A binder for this site on a bacterial DUF1579 domain-containing protein faces a mixed surface. Aliphatic and aromatic side chains lie among charged ones, so the binder must cover the nonpolar groups without stranding a charge away from water.

The target sequence is: MNDPRDLSGVWYGRYFAISWGVPENGFIAHLEEEGGVVTGTITEPDDTGTADIRRAFADGSRSGSALEFTKQYDPTGPLAHSVAYVGTVSDDGTEVTGEWRFSGYHGSFVMNREIFRAEELDEEAAVDEDLVIELDEPQPDR

The starting design, a 69-residue minibinder with three helices, is: SPWLEAHVKALRELIIPDMPEERRRALERLEREFVAKVRRAPPERHEELLRRYWRRVARVLERERRARR

Predicted structure:
């Protein structure tokens, strides 16, 4: 399948809680899509216990650019609720933006992935040679 | 920073046990590089360094995905 909006892959995202001012939190989503059905796992840092993570399961669907899924936290962990997500997939399939809702609370989210061409996956020599521009040093005053 | 450490732990926990050793070593190498760069960099550079680290991790994970197909 060469659908650029097929969500299969690994995504890095952030969500924001508007109603209680919670700082942004990151998440990693490992999604699979088959026939418009989207499933996967989501991992979030647990800010209250730095050694722990939170796991959740995604289950939903995509039609064109419209994505819906439920994020159900693993009930064996500290959280057991589910969160509704509704989002829009960019035309090139690299970004999803949208909103989440849980009970009377709501907020926004964004998640992104990298799309690699075959030659980019073979860039071991390029990865070993960091450009000076990537590690800019503070400039002296003058 | 607690935010930065939480993201490293989340990425580490996504490295699954059945991943080929070559790819696991690559991810461990990327983590060591990231930690070293963060130690040398001012805090305002840490988010940019994390995004670069994530991109490199994503590349390794995409190679793994293609190899499983």
């Amino acid at each position: 399948m060469n659908d650029p909006r097929d969500l299969s892959g690994v995504w890095y995202g952030r969500y924001f809680a508007i109603s209680w001012g919670v700082p942004e939190n990151g998440f990693i989503a490992h999604l699979e899509e088959e026939g418009g059905v989207v499933t996967g796992t989501i991992t979030e840092p647990d800010d209250t216990g730095t050694a722990d993570i939170r796991r959740a399961f995604a289950d939903g669907s995509r039609s064109g650019s419209a994505l819906e899924f439920t994020k159900q936290y693993d009930p064996t962990g500290p959280l057991a609720h589910s969160v509704a997500y509704v989002g829009t997939v960019s035309d090139d399939g690299t970004e999803v933006t949208g909103e989440w809702r849980f009970s009377g609370y709501h907020g926004s989210f964004v998640m992104n992935r990298e799309i690699f061409r075959a030659e980019e996956l073979d860039e071991e020599a390029a990865v070993d040679e960091d450009l000076v521009i990537e590690l800019d040093e503070p400039q002296p005053d003058r | 920073s607690p935010w930065l450490e939480a993201h490293v732990k989340a990425l580490r926990e996504l490295i699954i046990p059945d991943m080929p050793e070559e790819r696991r070593r690559a991810l461990e190498r990327l983590e060591r590089e990231f930690v070293a760069k963060v130690r040398r960099a001012p805090p305002e550079r840490h988010e940019e360094l994390l995004r670069r680290y994530w991109r490199r991790v994503a590349r390794v994970l995409e190679r793994e995905r293609r190899a499983r197909r």

All structures and changes in binding described here are computed predictions, not measurements. At the start, binder helix 1 lies against target Ile28, Thr43, Pro45 and Ile53, while helix 3 runs past target Val10 and Tyr12 toward Phe116 and Leu121. Each candidate is made from the best design so far and compared with it, and its substitutions are carried forward only if it ranks higher.

The Ala58Phe and Arg59Val substitutions are predicted to reduce affinity for the target. Both original residues rest against target Phe116, and binder Arg59 also hydrogen-bonds to the backbone of target Glu120. The candidate cannot be placed reliably. Crowding by phenylalanine and the poor helix-forming tendency of valine are both plausible causes.

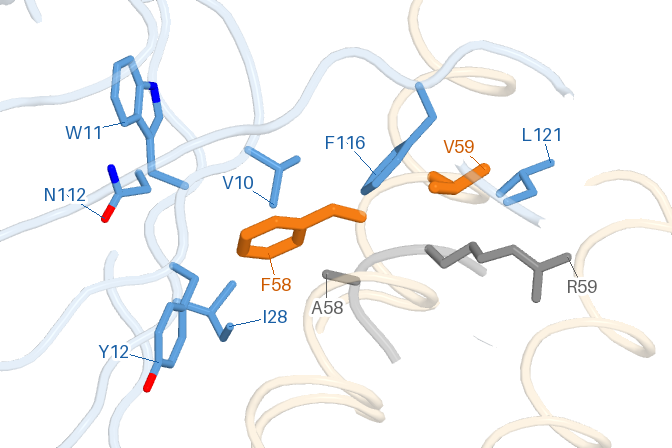
Ala58Phe and Arg59Val near target Val10, Phe116 and Leu121, with old side chains in gray, new ones in orange and target residues in blue. The close-ups each come from a single predicted structure, whose polar contacts are dashed; some don't hold up in repeat predictions, and the text doesn't count them.

For Lys9Ser with Arg69Gln, the computed binding verdict is steady. Binder Lys9 lies against target Ala51, whereas serine only grazes target Ile53, and position 69 makes no lasting contact either way. The lysine contact appears dispensable here.

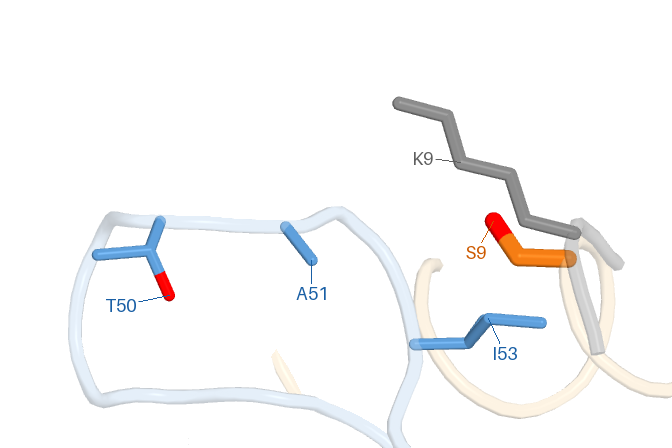
Lys9Ser beside target Thr50, Ala51 and Ile53.

If the binder is given Leu49Ile and Leu61Thr, it is expected to bind worse. Binder Leu49 has no consistent target partner, but Leu61 covers target Val10. A smaller, polar threonine may suit that nonpolar spot poorly, although no dependable complex is obtained and the two substitutions cannot be separated.

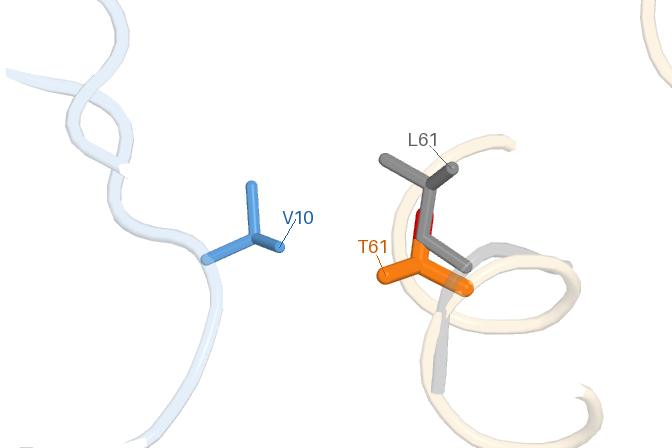
Leu61Thr beside target Val10, with the candidate laid onto the earlier design's pose.

Under Arg40Gly and Arg59His, the modelled interface becomes neither stronger nor weaker. Histidine preserves both the contact with target Phe116 and the hydrogen bond to the target Glu120 backbone, while position 40 stays out of the interface. The binder shifts, and its Arg66 loses a hydrogen bond to the backbone of target Phe116.

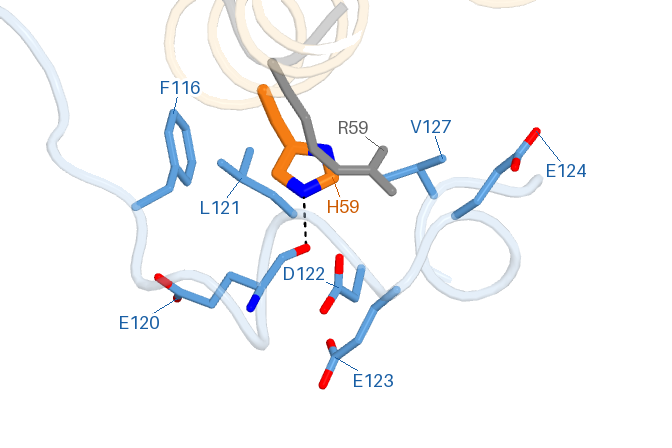
Arg59His among target Phe116, Glu120 and Leu121.

The Trp54Phe and Glu62Phe substitutions lower the predicted affinity. Binder Trp54 originally spans target Val10, Trp11 and Tyr12, and binder Glu62 lies along target Phe116 and Leu121. Those neighbours might seem to welcome phenylalanine, but the candidate has no trustworthy placement, so contacts cannot identify the cause.

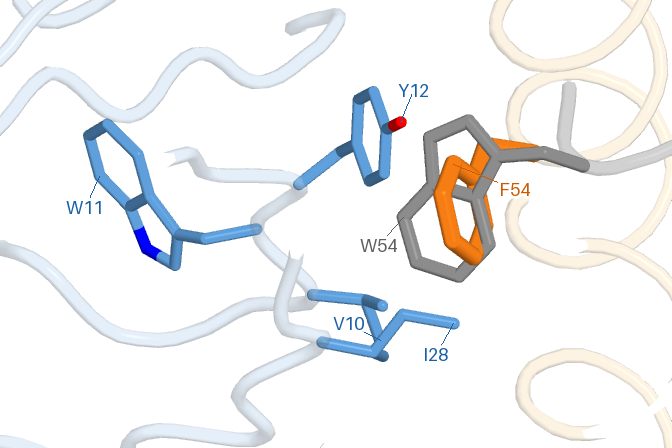
Trp54Phe beside target Val10, Trp11, Tyr12 and Ile28.

With Arg59Leu and Arg69Leu, predicted binding holds steady. Leu59 keeps the contact with target Phe116 without arginine's hydrogen bond, suggesting that a nonpolar chain suffices there, and Leu69 finds no partner. As the binder moves, it gains contacts with target Asp52, Ile28 and Phe116 but loses the salt bridge from its Arg63 and the hydrogen bond from its Arg66.

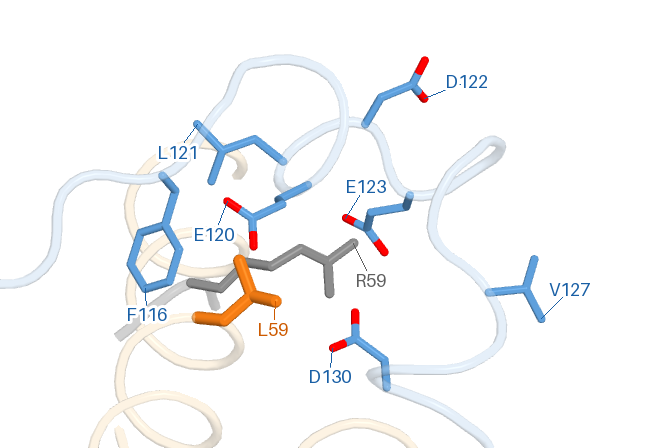
Arg59Leu near target Phe116, Glu120 and Leu121.

Given Arg52Ala and Arg59Glu, the binder is predicted to hold the target less well. Binder Arg52 has no regular target contact, whereas position 59 sits beside target Glu120 in an acidic stretch. Repulsion of the new glutamate is a reasonable inference, though there is no reliable complex to confirm it.

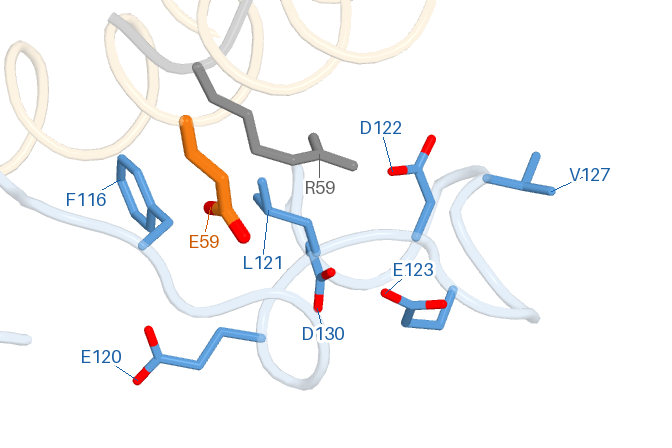
Arg59Glu near target Phe116, Glu120, Asp122 and Glu123.

Under Arg45Gln and Trp54Leu, the computed strength of the interface stays about the same. Of tryptophan's three partners, leucine retains only target Tyr12, and position 45 remains uninvolved. The binder resettles with its Arg55 against target Phe116, which may offset the loss of the large ring.

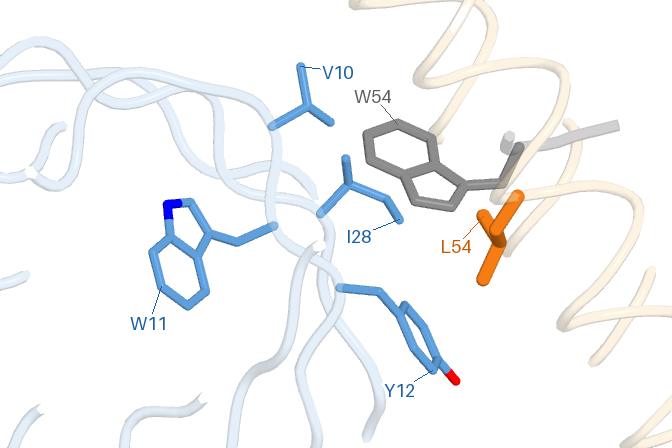
Trp54Leu beside target Val10, Trp11, Tyr12 and Ile28.

The Arg63Ala and Arg66Lys substitutions are neutral with respect to predicted affinity. Both positions let go of target Leu121, and the salt bridge to target Glu124 and the hydrogen bond to target Phe116 disappear. Binder Trp54 reaches target Ile28 in the shifted complex. Exposed polar pairs compete with water, which may explain why these seem worth so little.

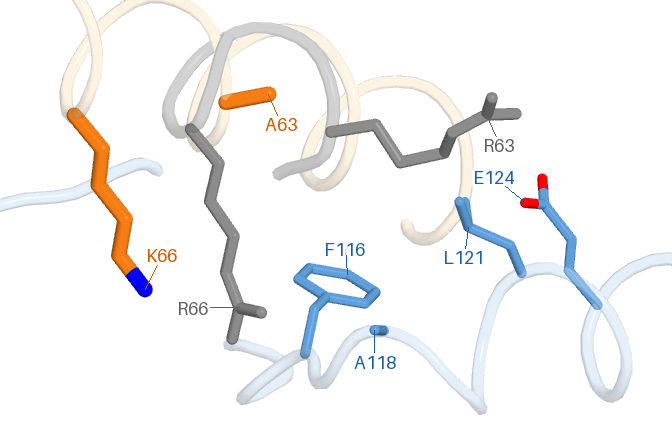
Arg63Ala and Arg66Lys near target Phe116, Ala118, Leu121 and Glu124.

For Leu14Phe with Leu61Val, the modelled verdict is unchanged binding. Phenylalanine adds target Ala29 and His30 to the existing partners Ile28 and Thr43, and valine, nonpolar like leucine, still covers target Val10. Losses elsewhere, including the salt bridge from binder Glu47 to target Arg14, may cancel the extra packing.

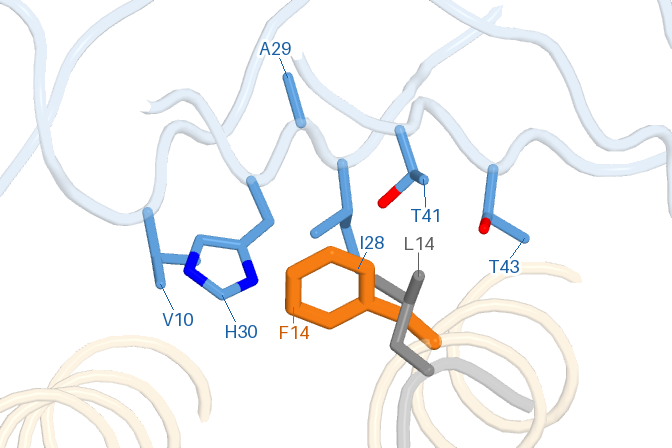
Leu14Phe among target Ile28, Ala29, His30 and Thr43.

If the binder receives Leu14Pro and Leu50Arg, it is expected to bind about as before. Proline gives up target Ile28 and Thr43, and Arg50 brings a positive charge close to target Arg14. Both changes look unfavorable. The binder repositions and gains contacts, including its Ile15 with target His30, but these do not clearly explain the tolerance.

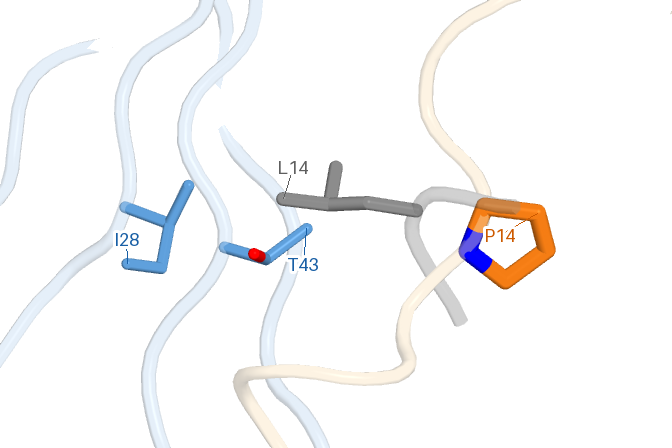
Leu14Pro beside target Ile28 and Thr43.

Under Arg52Lys and Glu62Phe, the predicted interface becomes weaker. The first substitution is conservative and lies outside the contact surface, while the second replaces a residue touching target Phe116 and Leu121. Both candidates with Phe62 so far lack a well-defined complex, suggesting that a rigid ring fits poorly there, although it is not tested alone.

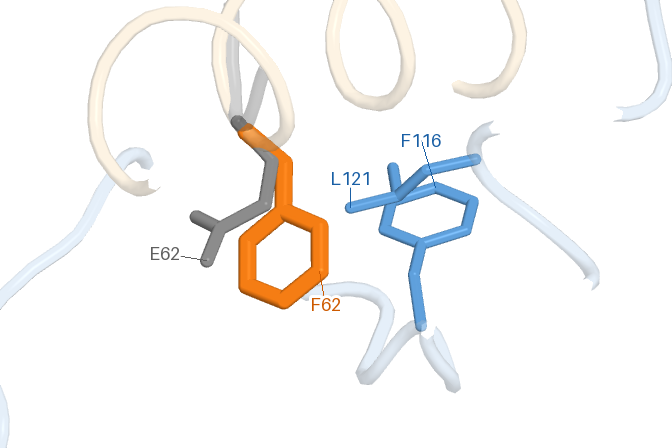
Glu62Phe beside target Phe116 and Leu121, with the candidate laid onto the earlier design's pose.

The Arg52Ala and Trp54Leu substitutions leave the computed affinity essentially unchanged. Leu54 meets target Tyr12 and Ile28, and the shifted binder trades several contacts, its Leu14 moving from target Ile28 to His30. Ala52 has no steady partner, and its acceptance here points toward Arg59Glu as the liability in the earlier pairing.

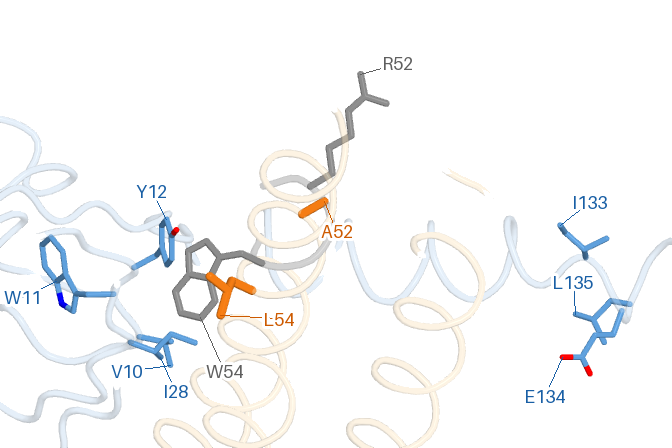
Arg52Ala and Trp54Leu with target Val10, Tyr12, Ile28 and Glu134.

For Ala10Met with Trp54Leu, the predicted binding verdict is greatly improved. Binder Ala10 only brushes the target, whereas the long, flexible methionine lies against target Phe27, Ile28, Thr43, Glu44, Pro45 and Ile53. Leu54 again meets target Tyr12 and Ile28. The binder shifts, gaining a hydrogen bond from its Glu47 to target Tyr12 and losing a few contacts, among them its Arg63 salt bridge. Because Trp54Leu appears in two neutral candidates, the likeliest explanation is that methionine fills space alanine leaves empty, though the two may cooperate. Both are carried forward in the new best design so far.

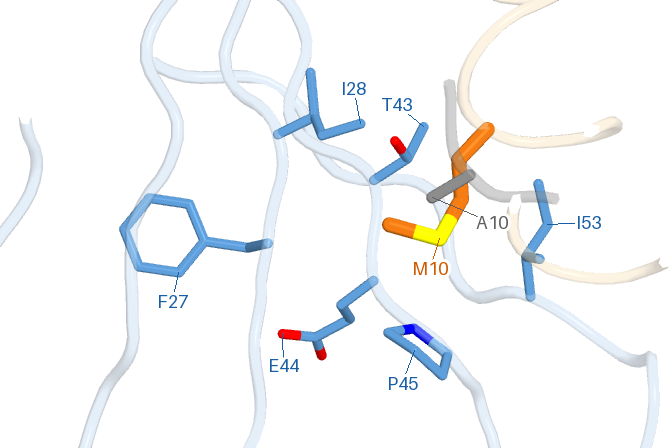
Ala10Met among target Phe27, Ile28, Thr43, Glu44, Pro45 and Ile53.

If this design is given Leu11Val and Leu27Val, it is expected to bind no differently. The shorter Val11 nearly loses touch with target Ile28, and binder position 27 stays outside the interface. Backbone hydrogen bonds appear from binder Met10 to target Thr43 and from binder Leu14 to target His30, perhaps compensating.

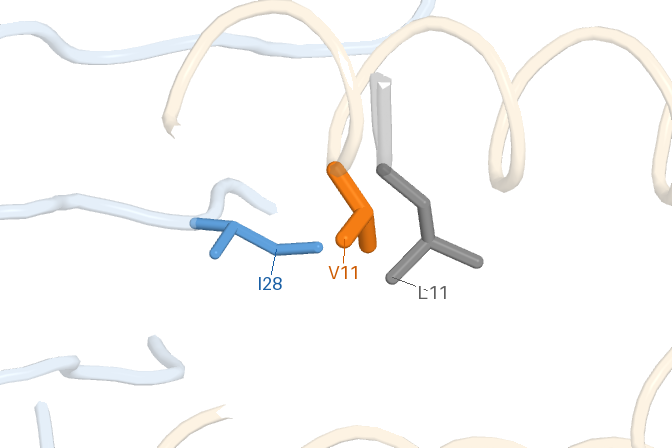
Leu11Val beside target Ile28.

Under Ile16Pro and Arg59Met, the modelled interface becomes stronger. Met59 gives up the hydrogen bond to target Glu120 but lies across both Phe116 and Leu121, a nonpolar pair suited to its side chain. Pro16 loses a glancing contact with target His30 and may stiffen its loop. The binder also shifts, bringing its Leu14 onto target Val10. Either substitution could supply the gain, and both join the best design so far.

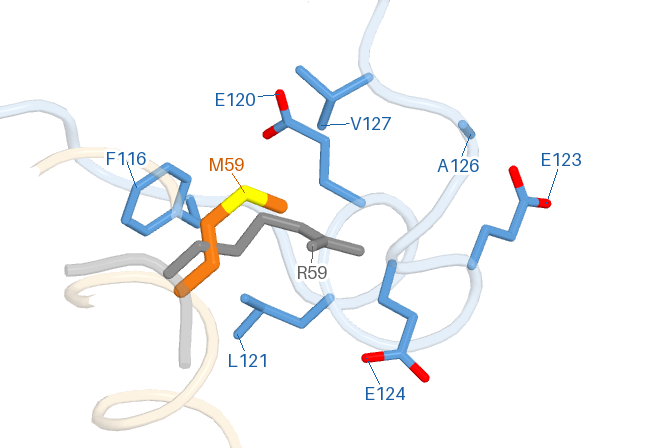
Arg59Met near target Phe116, Glu120 and Leu121.

The Glu13Tyr and Arg55Lys substitutions are predicted to be neutral for affinity. Binder Glu13 touches target Thr43 and pairs with target Arg55, whereas tyrosine leans on that arginine and on target Ile53. At the binder's own position 55, lysine keeps the salt bridge to target Glu120 but not the one to Glu114. New packing may balance the lost charge pairs.

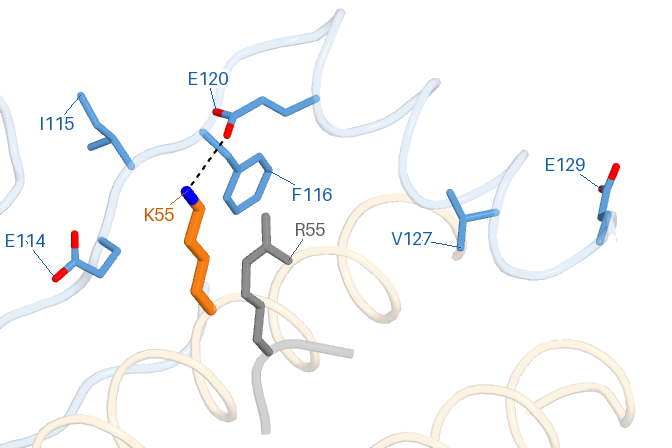
Binder Arg55Lys near target Glu114, Phe116 and Glu120.

With Glu33Asn and Arg40Phe, computed binding remains steady. Both positions lie in binder helix 2 and begin without persistent target contacts. Asn33 merely skims target Asp128, Asp130 and Leu131, and Phe40 gains no partner, so little changes at the interface.

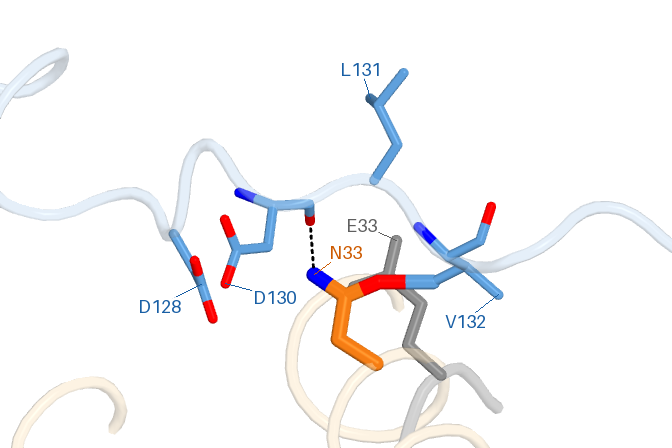
Glu33Asn near target Asp128, Asp130 and Leu131.

The best design overall carries Ala10Met, Ile16Pro, Trp54Leu and Arg59Met. It has a confidently modelled interface and is predicted to bind far better than the start.

Its sequence is: SPWLEAHVKMLRELIPPDMPEERRRALERLEREFVAKVRRAPPERHEELLRRYLRRVAMVLERERRARR

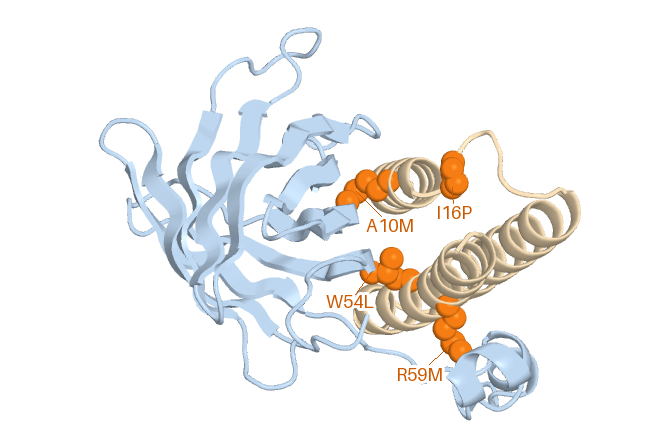
The whole final complex, with the target in pale blue, the binder in pale orange and the side chains that differ from the start as orange spheres.

The predictions favor a binder that covers the nonpolar patches of this target with flexible, medium-sized side chains. On the target's strands, they favor methionine at binder position 10, reaching target Ile28, Thr43, Pro45 and Ile53, together with leucine at 54 against target Val10, Tyr12 and Ile28. Binder Leu14 adds to this surface but tolerates very different replacements. At target Phe116 and Leu121, they favor methionine at binder position 59, accompanied by proline in the loop at 16, with the small Ala58 and the flexible Glu62 retained. Binder Glu13, Glu47 and Arg55 supply complementary charges around these patches, although several salt bridges can be traded away with little predicted cost.

The changes to avoid are a negative charge at binder position 59 and phenylalanine at 62, each inferred from paired substitutions, along with the combinations Ala58Phe with Arg59Val and Leu49Ile with Leu61Thr. Added aromatic bulk brings no predicted gain in these candidates. What the predictions favor is a nonpolar side chain whose length and shape match the space available.